The target was the PpiC domain of the chaperone SurA from Buchnera aphidicola subsp. Acyrthosiphon pisum.

Target sequence: VTEFYMQHCLIKPSVILTNTEAKKKIFNIYENIKKGIYTFDDAVKNLSDDYYSSNKKGDLGWISKESLGFDLNKKFLILDKNEISEPVKSNWGWHIFKILD

Starting antibody Fv, numbered sequentially along each chain: VH: EVQLVESGGGLVQPGGSLRLSCAASGFTISEFAMNWVRQAPGKGLEWVGEIADEDHGGTTHYAESVKGRFTISRDDSKNSLYLQMNSLKTEDTAVYYCARDLGPYPYYDGPSDLMNPWGQGTTVTVSS VL: DIVMTQTPLSLSVTPGQPASISCKSSQSVAFLLRMDLLNWVLQKPGQSPQRLIYEASKRDSGVPDRFSGSGSGTDFTLKISRVEAEDVGVYYCMQSLDGSTFGQGTKLEIK

Co-folded model of the target and the binder:
């Protein structure tokens, strides 16, 4: 029943980018957005590893509560509308999320 | 070489307590989600619970069958995982395994053969 | 809890013949509706379990290519193209989206 309209910026660990390096990169992106060096939309367009969504402002669409898993459900209960999350690790990689509704 | 070794199993009476240990070598335990899984005699595998890696804040999550009775912790200085079992019941009788990262492996910092690190198991018998 | 249901619960296969195991979940196991958090695990006789497949279709290192996984959402299949004697054991599917849950297991034997 509960759904979120979500966007994300993803930094995905790979054979050429370790988890440690991906963590450092996503935290740097987070800090730059908070400082106003660039916007969340800029980060998504230029830096996100989710190529399907990067030209669509990071759109994930309507995401059900069930598809978030245990940890993200807890974190999204406290995130305000249009506010970016702190960096969050998942099985996909490192994210900054933005909930639009 | 990645290795997990469980210990601390034994015979205990219903209502009793027992603490299982899982010593990790060949990797840093706090960098991975760690799981306890059990297998009752002649039965299938049953997930007991998990403790998240430090990037996820080390949070724990338990199966309903053990919630409130079992506690997972880790000690980074000893590179070890623990399962504290309280208020034990006969249905808790099983071989207990610790296992690294039961989900997809997103960590490319690990050893080349890391996708299958389960321990050998330790046996817990709960009976009068 | 997400319930995982396997069929069949037992298989007896002539060496060299294919085998197929079905796994159905009570709800979608796709993280963000994008990534199926579905694993296949094998427990050989007298051994600890070992993972064969993750993300529904990706083989772990060292797993022979005769093992393949497929499916999405709630319906998944593990196939062994040519069963060998070393493949005997119990096969489990397991979701890792919300906690973890295992299917009942499928015992594979050689006839």
């Amino acid at each position: 029943v509960t759904e979120f309209y979500m966007q994300h910026c993803l930094i995905k660990p790979s054979v050429i980018l370790t988890n440690t390096e991906a963590k450092k990169k996503i935290f740097n992106i987070y800090e730059n957005i908070k400082k106003g060096i660039y916007t969340f939309d800029d980060a998504v367009k230029n830096l996100s590893d989710d190529y399907y969504s990067s030209n669509k402002k990071g759109d994930l669409g309507w995401i059900s509560k069930e598809s978030l898993g245990f940890d993200l459900n807890k974190k999204f209960l406290i995130l305000d509308k249009n506010e970016i999350s702190e960096p969050v690790k998942s099985n996909w990689g490192w994210h900054i999320f933005k909930i639009l509704d | 070489e990645v290795q997990l070794v469980e210990s601390g199993g034994g015979l205990v009476q219903p209502g009793g307590s027992l603490r299982l240990s899982c010593a990790a070598s060949g990797f840093t335990i706090s960098e991975f989600a760690m799981n306890w899984v059990r297998q009752a005699p002649g039965k299938g595998l049953e997930w007991v619970g998990e403790i998240a890696d430090e990037d996820h804040g080390g949070t724990t999550h338990y199966a309903e069958s053990v919630k409130g009775r079992f506690t997972i912790s880790r000690d980074d200085s000893k590179n070890s995982l623990y399962l504290q079992m309280n208020s034990l019941k006969t249905e808790d009788t099983a071989v207990y395994y610790c296992a690294r990262d039961l989900g997809p492996y997103p960590y490319y910092d690990g050893p080349s053969d890391l996708m299958n690190p389960w321990g050998q198991g330790t046996t817990v018998t709960v009976s009068s | 809890d997400i319930v995982m249901t396997q069929t069949p619960l037992s298989l007896s296969v002539t060496p060299g013949q294919p085998a197929s195991i079905s796994c159905k979940s009570s709800q979608s196991v796709a993280f963000l509706l994008r990534m199926d958090l579905l694993n296949w695990v094998l427990q050989k006789p007298g051994q600890s379990p070992q993972r064969l497949i993750y993300e529904a279709s990706k083989r772990d290192s060292g797993v022979p290519d005769r093992f393949s996984g497929s499916g999405s959402g709630t319906d998944f299949t593990l196939k062994i193209s040519r069963v060998e004697a070393e493949d005997v054991g119990v096969y489990y599917c397991m979701q890792s989206l919300d906690g973890s849950t295992f299917g009942q297991g499928t015992k594979l034997e050689i006839k």

All structures and binding outcomes described here were computed predictions, and none was measured.

According to the prediction, the VH H56N/VL F31L variant bound better than the starting design, and it became the running best. VH His56 had hydrogen-bonded to the backbone of target Lys89, which the asparagine only grazed. VL Phe31 had rested against target Leu68, Leu72 and Ser90, whereas the leucine contacted Leu68 and Trp92, with a backbone hydrogen bond to the latter. Nearby, VL Arg34 left target Leu60 for Tyr52 and a salt bridge with Asp50. Neither edit could be credited alone.

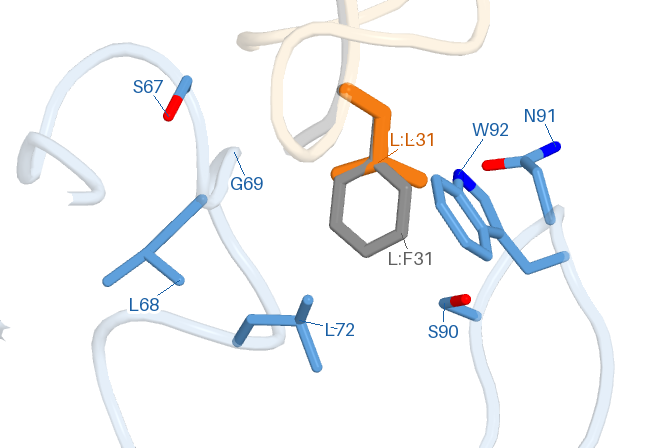
VL F31L beside target Leu68, Leu72, Ser90 and Trp92, with the old side chain in gray, the new one in orange and target residues in blue. In every panel, a dashed line is a polar contact in that particular model; the description keeps to bonds found in a majority of the models.

VH D53E/P106K gave essentially no change in predicted binding and was not kept. VH Glu53 preserved the salt bridge with target Lys89, as expected of another acidic side chain. VH Pro106 had touched target Val15, while the lysine found no stable partner. Both positions appeared to tolerate some change.

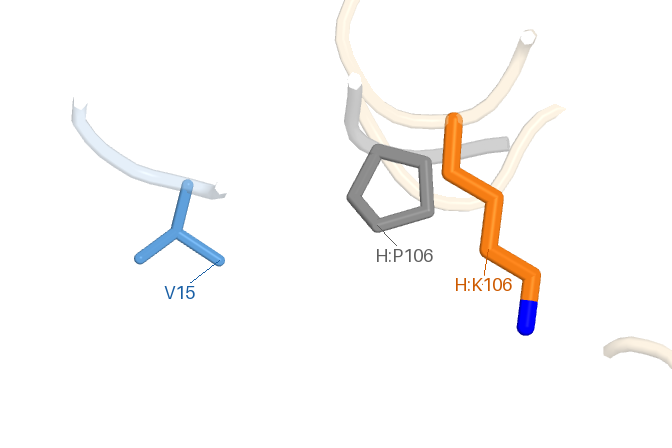
VH P106K shown with target Val15.

For the VH A33W/VL L31F/R34F variant, the modelled strength of binding shrank sharply against the running best. VH Trp33 only brushed target Asp71, and VL Phe31 recovered its original contacts. VL Phe34 lay against target Tyr52 and Trp92, as the arginine had, but could not form the salt bridge with Asp50. Removing the arginine's polar end was a plausible cause, although the edits were not separated.

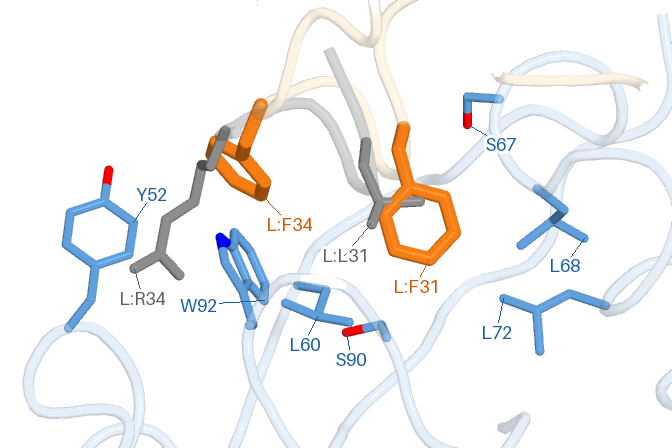
VL L31F/R34F among target Tyr52, Leu68, Leu72, Ser90 and Trp92.

VL R34L alone left the binder holding the target less tightly in the prediction. The leucine retained contact with target Trp92 but lost Tyr52 and the salt bridge with Asp50, and new VH hydrogen bonds to target Lys12 and Lys89 did not compensate. Arginine can both lie along an aromatic ring and donate hydrogen bonds at its charged tip, so a purely hydrophobic replacement probably did only part of its job.

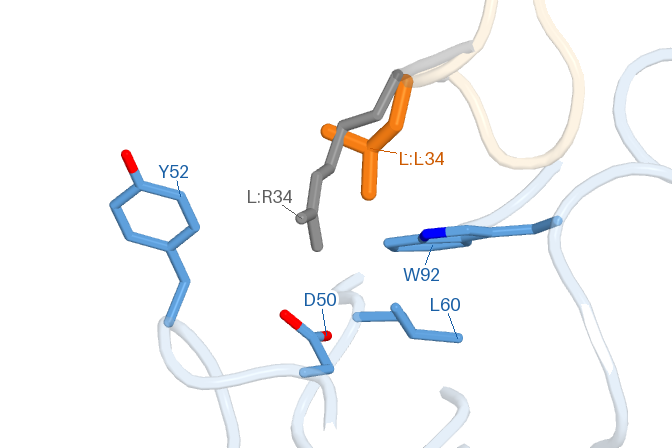
VL R34L with target Asp50, Tyr52, Leu60 and Trp92.

Once VL A30S/L33E/D98N was in the sequence, predicted affinity was slightly higher, and these edits were carried forward. VL Ser30 remained peripheral. VL Glu33 kept the leucine's contact with target Ile63 and exchanged packing against Ser67 for a hydrogen bond to the Ser64 backbone. Where VL Asp98 had scarcely reached target Phe70, the asparagine met Gly69 and Phe70 and hydrogen-bonded to the latter's backbone. These polar contacts may have helped. Meanwhile, VL Arg34 returned from target Asp50 to the Leu60 backbone, suggesting that its salt bridge was dispensable.

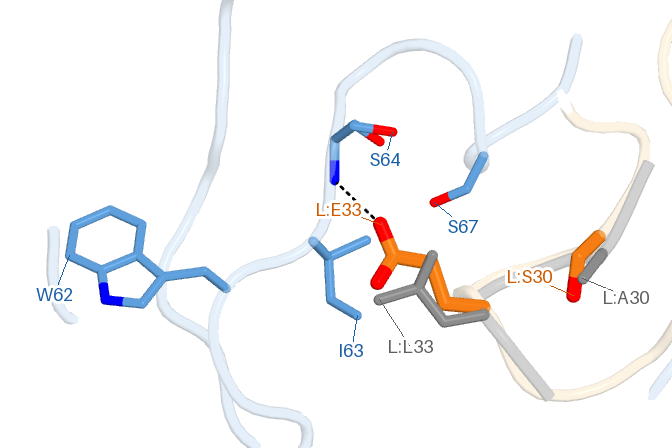
VL A30S/L33E beside target Trp62, Ile63, Ser64 and Ser67.

By the model's account, VH Y105G/VL L31N/R34K greatly diminished binding. VH Tyr105 had only skimmed target Pro13, and the glycine made a backbone hydrogen bond with Asn91. However, VL Asn31 lost the leucine's contact with target Asn91, while VL Lys34 lost the hydrogen bond to target Leu60 and the contact with Trp92. The binder also shifted on the target. Positive charge alone may have been insufficient at VL position 34, but the other edits confounded that reading.

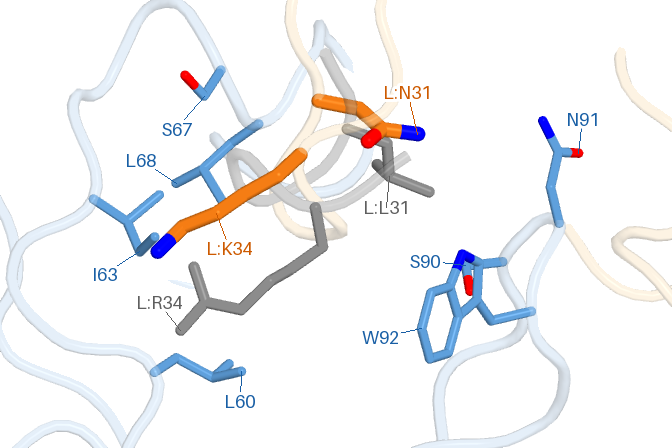
VL L31N/R34K with target Leu60, Ser67, Asn91 and Trp92.

The VL L31V variant was predicted to bind far worse than the running best. The leucine had rested against target Asn91, whereas the valine made only glancing contact with Ser67, Leu68 and Leu72. Its neighbours suffered too: VL Glu33 lost target Ile63 and Ser64, and VL Met35 lost target Asn91. The short, beta-branched side chain probably reached too little of this hydrophobic patch to seat CDR-L1 well.

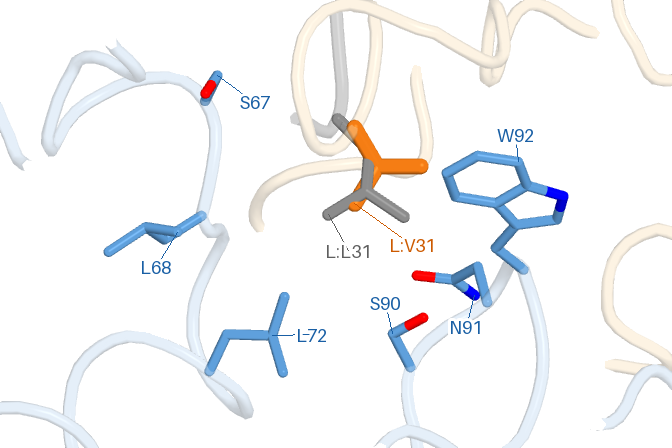
VL L31V near target Ser67, Leu68, Leu72 and Asn91.

VH P104G gave a slightly better predicted binder and joined the running best. The proline had contacted target Asn91 and Trp92, and the glycine made no lasting contact, so local packing did not explain the gain. Elsewhere, VH Asp109 gained a hydrogen bond to the target Asn19 backbone, VL Glu33 gained one to target Ser64, and VL Leu31 regained target Leu68. Greater backbone freedom may have let CDR-H3 settle more favorably.

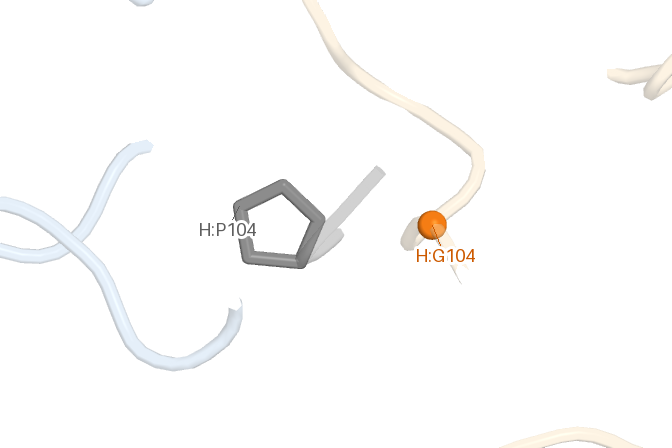
VH P104G, with the old binder overlaid on the new pose and no target residue near enough to draw.

For VH Y105V/VL L32K/M35Y, computed binding strength fell steeply, and the binder could not be placed reliably on the target. In the running best, VH Tyr105 had touched target Pro13 and VL Met35 had touched target Trp92, while VL Leu32 had sat among target Leu60, Leu72, Trp92 and Phe97. Burying a lysine in that hydrophobic cluster would be costly, making VL L32K a likely but unproven cause.

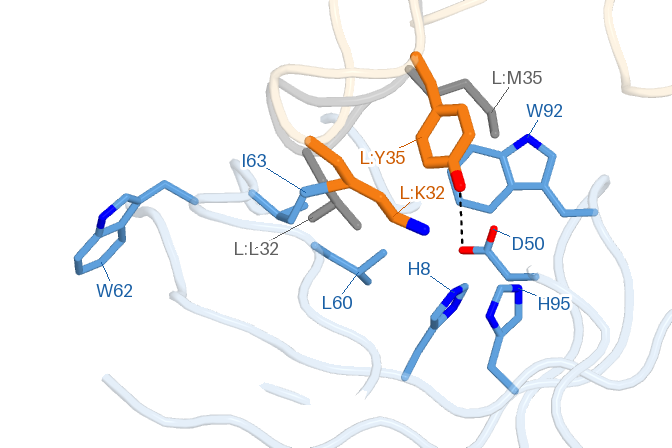
VL L32K/M35Y with target Asp50, Leu60, Trp62 and Trp92, the old binder overlaid on the new pose.

VH E50R/D109S/VL M35F left the modelled complex less tightly bound. VH Arg50 stayed against target Phe70 and added a salt bridge with Asp71, and VL Phe35 kept the methionine's contact with target Trp92. VH Ser109, however, lost the aspartate's hydrogen bonds to target Asn19 and Thr20, and VH Asp53 came close to the like-charged target Asp71. Those costs may have outweighed the new salt bridge.

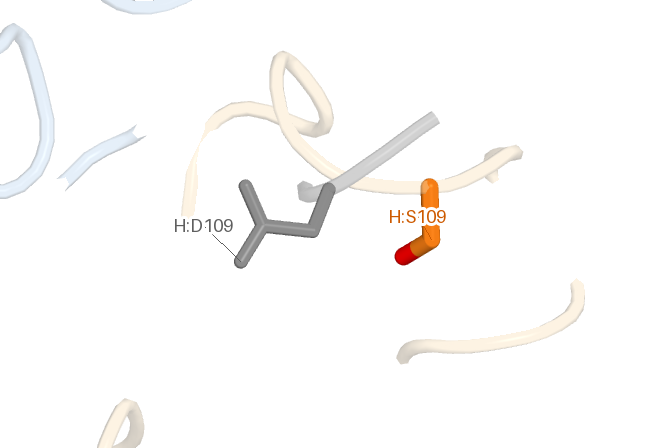
VH D109S, with the old binder superimposed on the new pose and no target residue within drawing range.

With VH N56S/D109P/VL L31Y in place, expected affinity was much lower. VH Ser56 lost the asparagine's contacts with target Asp71 and Lys74, and VH Pro109 gave up the hydrogen bonds to target Asn19 and Thr20. VH Asp55 also lost its salt bridge with target Lys89. VL Tyr31 added target Leu72 and Ser90 to the leucine's contacts, but the broader packing did not rescue the variant, and its hydroxyl may have carried a cost of its own.

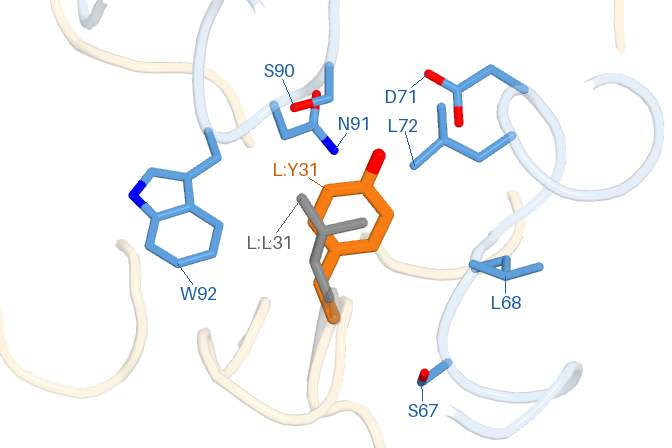
VL L31Y among target Leu68, Leu72, Ser90 and Asn91.

The model indicated that VH T59D/VL M35F/N98I markedly weakened binding. VH Asp59 formed a salt bridge with target Lys74, which the threonine had hardly reached, and VL Phe35 again contacted target Trp92. VL Ile98 remained against target Phe70 but lacked the asparagine's hydrogen bond. VH Asp55 lost its bonds to target Asn19 and Lys89. Again, a new salt bridge seemed poor compensation for existing polar contacts, although VL M35F, present both times, could also have contributed.

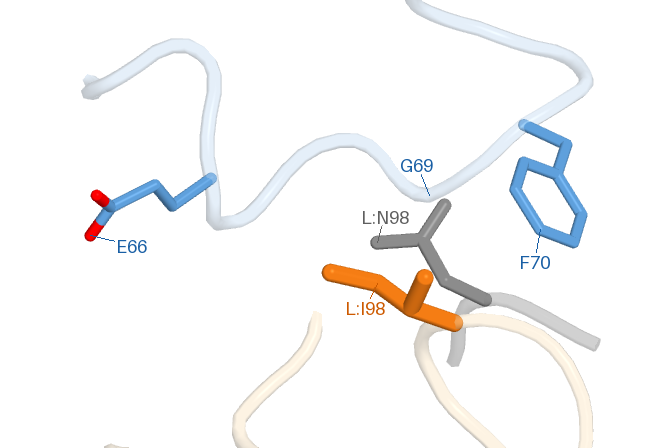
VL N98I beside target Glu66, Gly69 and Phe70.

According to the prediction, the VH D55Y/G103L/VL L31D variant bound far worse than the running best, and no dependable arrangement of the complex emerged. VH Asp55 had formed salt bridges with target Lys23 and Lys89, which tyrosine could not replace. VH Leu103 added bulk where glycine had just reached target Asn91, and VL Asp31 put a charge where leucine had met target Leu68. Any of these could have been disruptive.

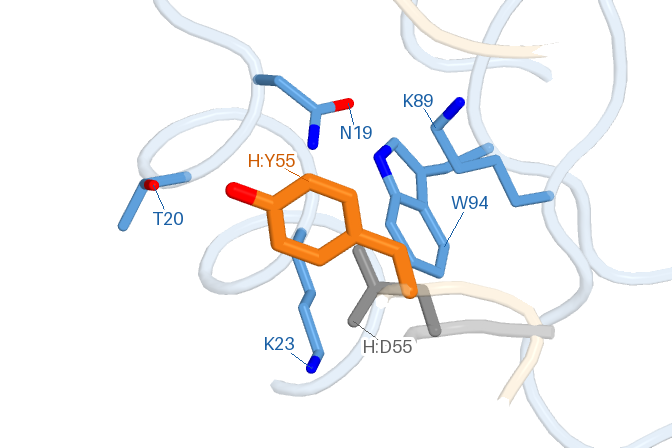
VH D55Y with target Asn19, Thr20, Lys23, Lys89 and Trp94.

VH G103S/Y107Q/VL G99S yielded a slightly worse predicted binder. Like the glycines before them, VH Ser103 and VL Ser99 only grazed target Asn91 and Phe70, respectively. VH Gln107 largely lost the tyrosine's contact with target Val15, and VH Asp109 lost its hydrogen bond to target Asn19. New hydrogen bonds from CDR-H3 to target Lys89 and Asn91 may have limited the damage.

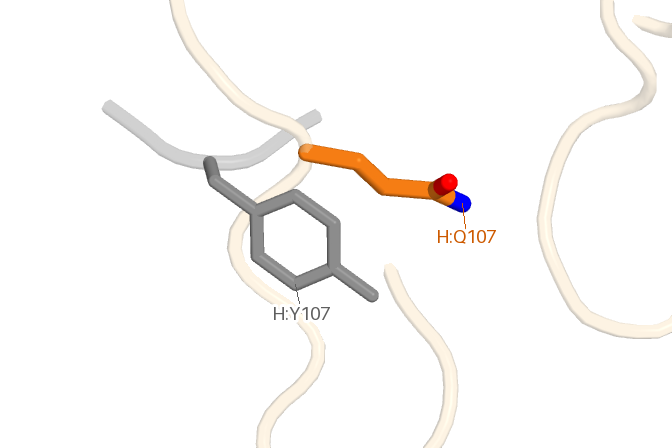
VH Y107Q, with the old binder overlaid on the new pose and no target residue close enough to show.

For the VH N56T/Y105G/VL L31F variant, predicted binding strength grew, and it became the running best. VH Thr56 kept target Asp71 but lost Lys74, and VH Gly105 gave up target Pro13. VL Phe31 spanned target Leu68, Leu72 and Ser90, where the leucine had contacted Leu68 and Asn91. VH Thr59 gained a hydrogen bond to target Asp71, and VH Tyr107 engaged target Asn19 and Lys89 as VH Asp55 released them. Both VH Y105G and VL L31F had appeared in much poorer variants, so their value could not be judged apart from the accompanying edits.

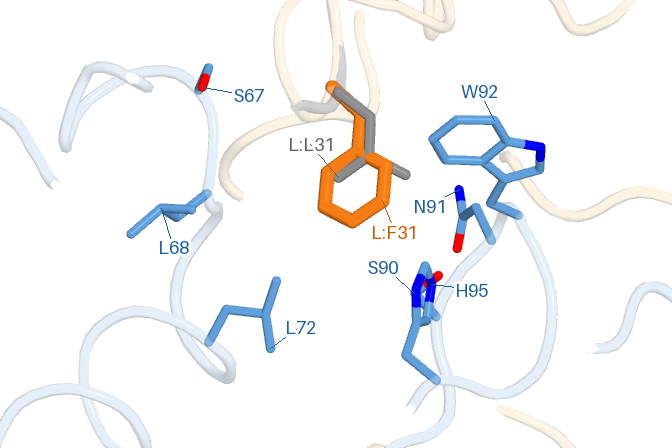
VL L31F among target Leu68, Leu72, Ser90, Asn91 and Trp92.

This variant was the best overall, with a confidently modelled interface and far better predicted binding than the start. It carried VH H56T/P104G/Y105G and VL A30S/L33E/D98N, with VL position 31 back at phenylalanine.

Final sequence: VH: EVQLVESGGGLVQPGGSLRLSCAASGFTISEFAMNWVRQAPGKGLEWVGEIADEDTGGTTHYAESVKGRFTISRDDSKNSLYLQMNSLKTEDTAVYYCARDLGGGPYYDGPSDLMNPWGQGTTVTVSS VL: DIVMTQTPLSLSVTPGQPASISCKSSQSVSFLERMDLLNWVLQKPGQSPQRLIYEASKRDSGVPDRFSGSGSGTDFTLKISRVEAEDVGVYYCMQSLNGSTFGQGTKLEIK

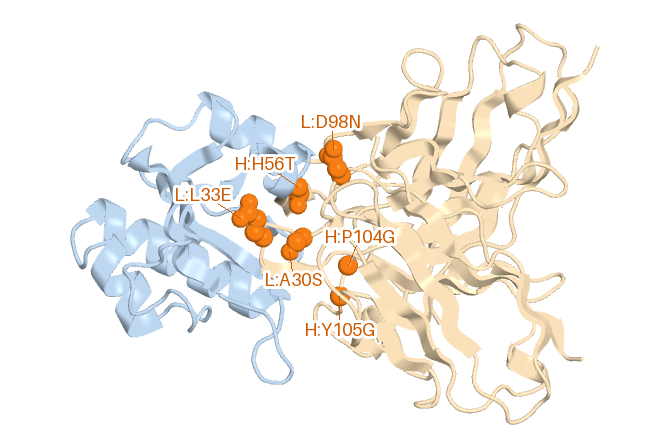
The final complex, with the target in pale blue, the binder in pale orange and side chains that differ from the start as orange spheres.

Overall, the predictions favored a hydrophobic CDR-L1 anchor surrounded by polar contacts. VL position 31 suited phenylalanine or leucine near target Leu68, with VL Leu32 against target Trp92 and Phe97 and VL Met35 against target Asn91 and Trp92. VL position 34 favored arginine, which combined packing on target Trp92 with a hydrogen bond to the Leu60 backbone. Around this core, the better designs placed acidic side chains at VH positions 53 and 55 facing target Lys89 and Lys23, VH Asp109 at target Asn19 and Thr20, and VL Glu33 at target Ser64. They also set VL Asn98 against target Phe70, and paired glycine in CDR-H3 with the aromatic VH Tyr107 and Tyr108.

The clearest substitutions to avoid, each tested alone, were valine at VL position 31 and leucine at VL position 34. Combined edits argued less directly against charges at VL positions 31 and 32, against removing VH Asp55 or Asp109, and against adding salt bridges at the expense of existing polar contacts.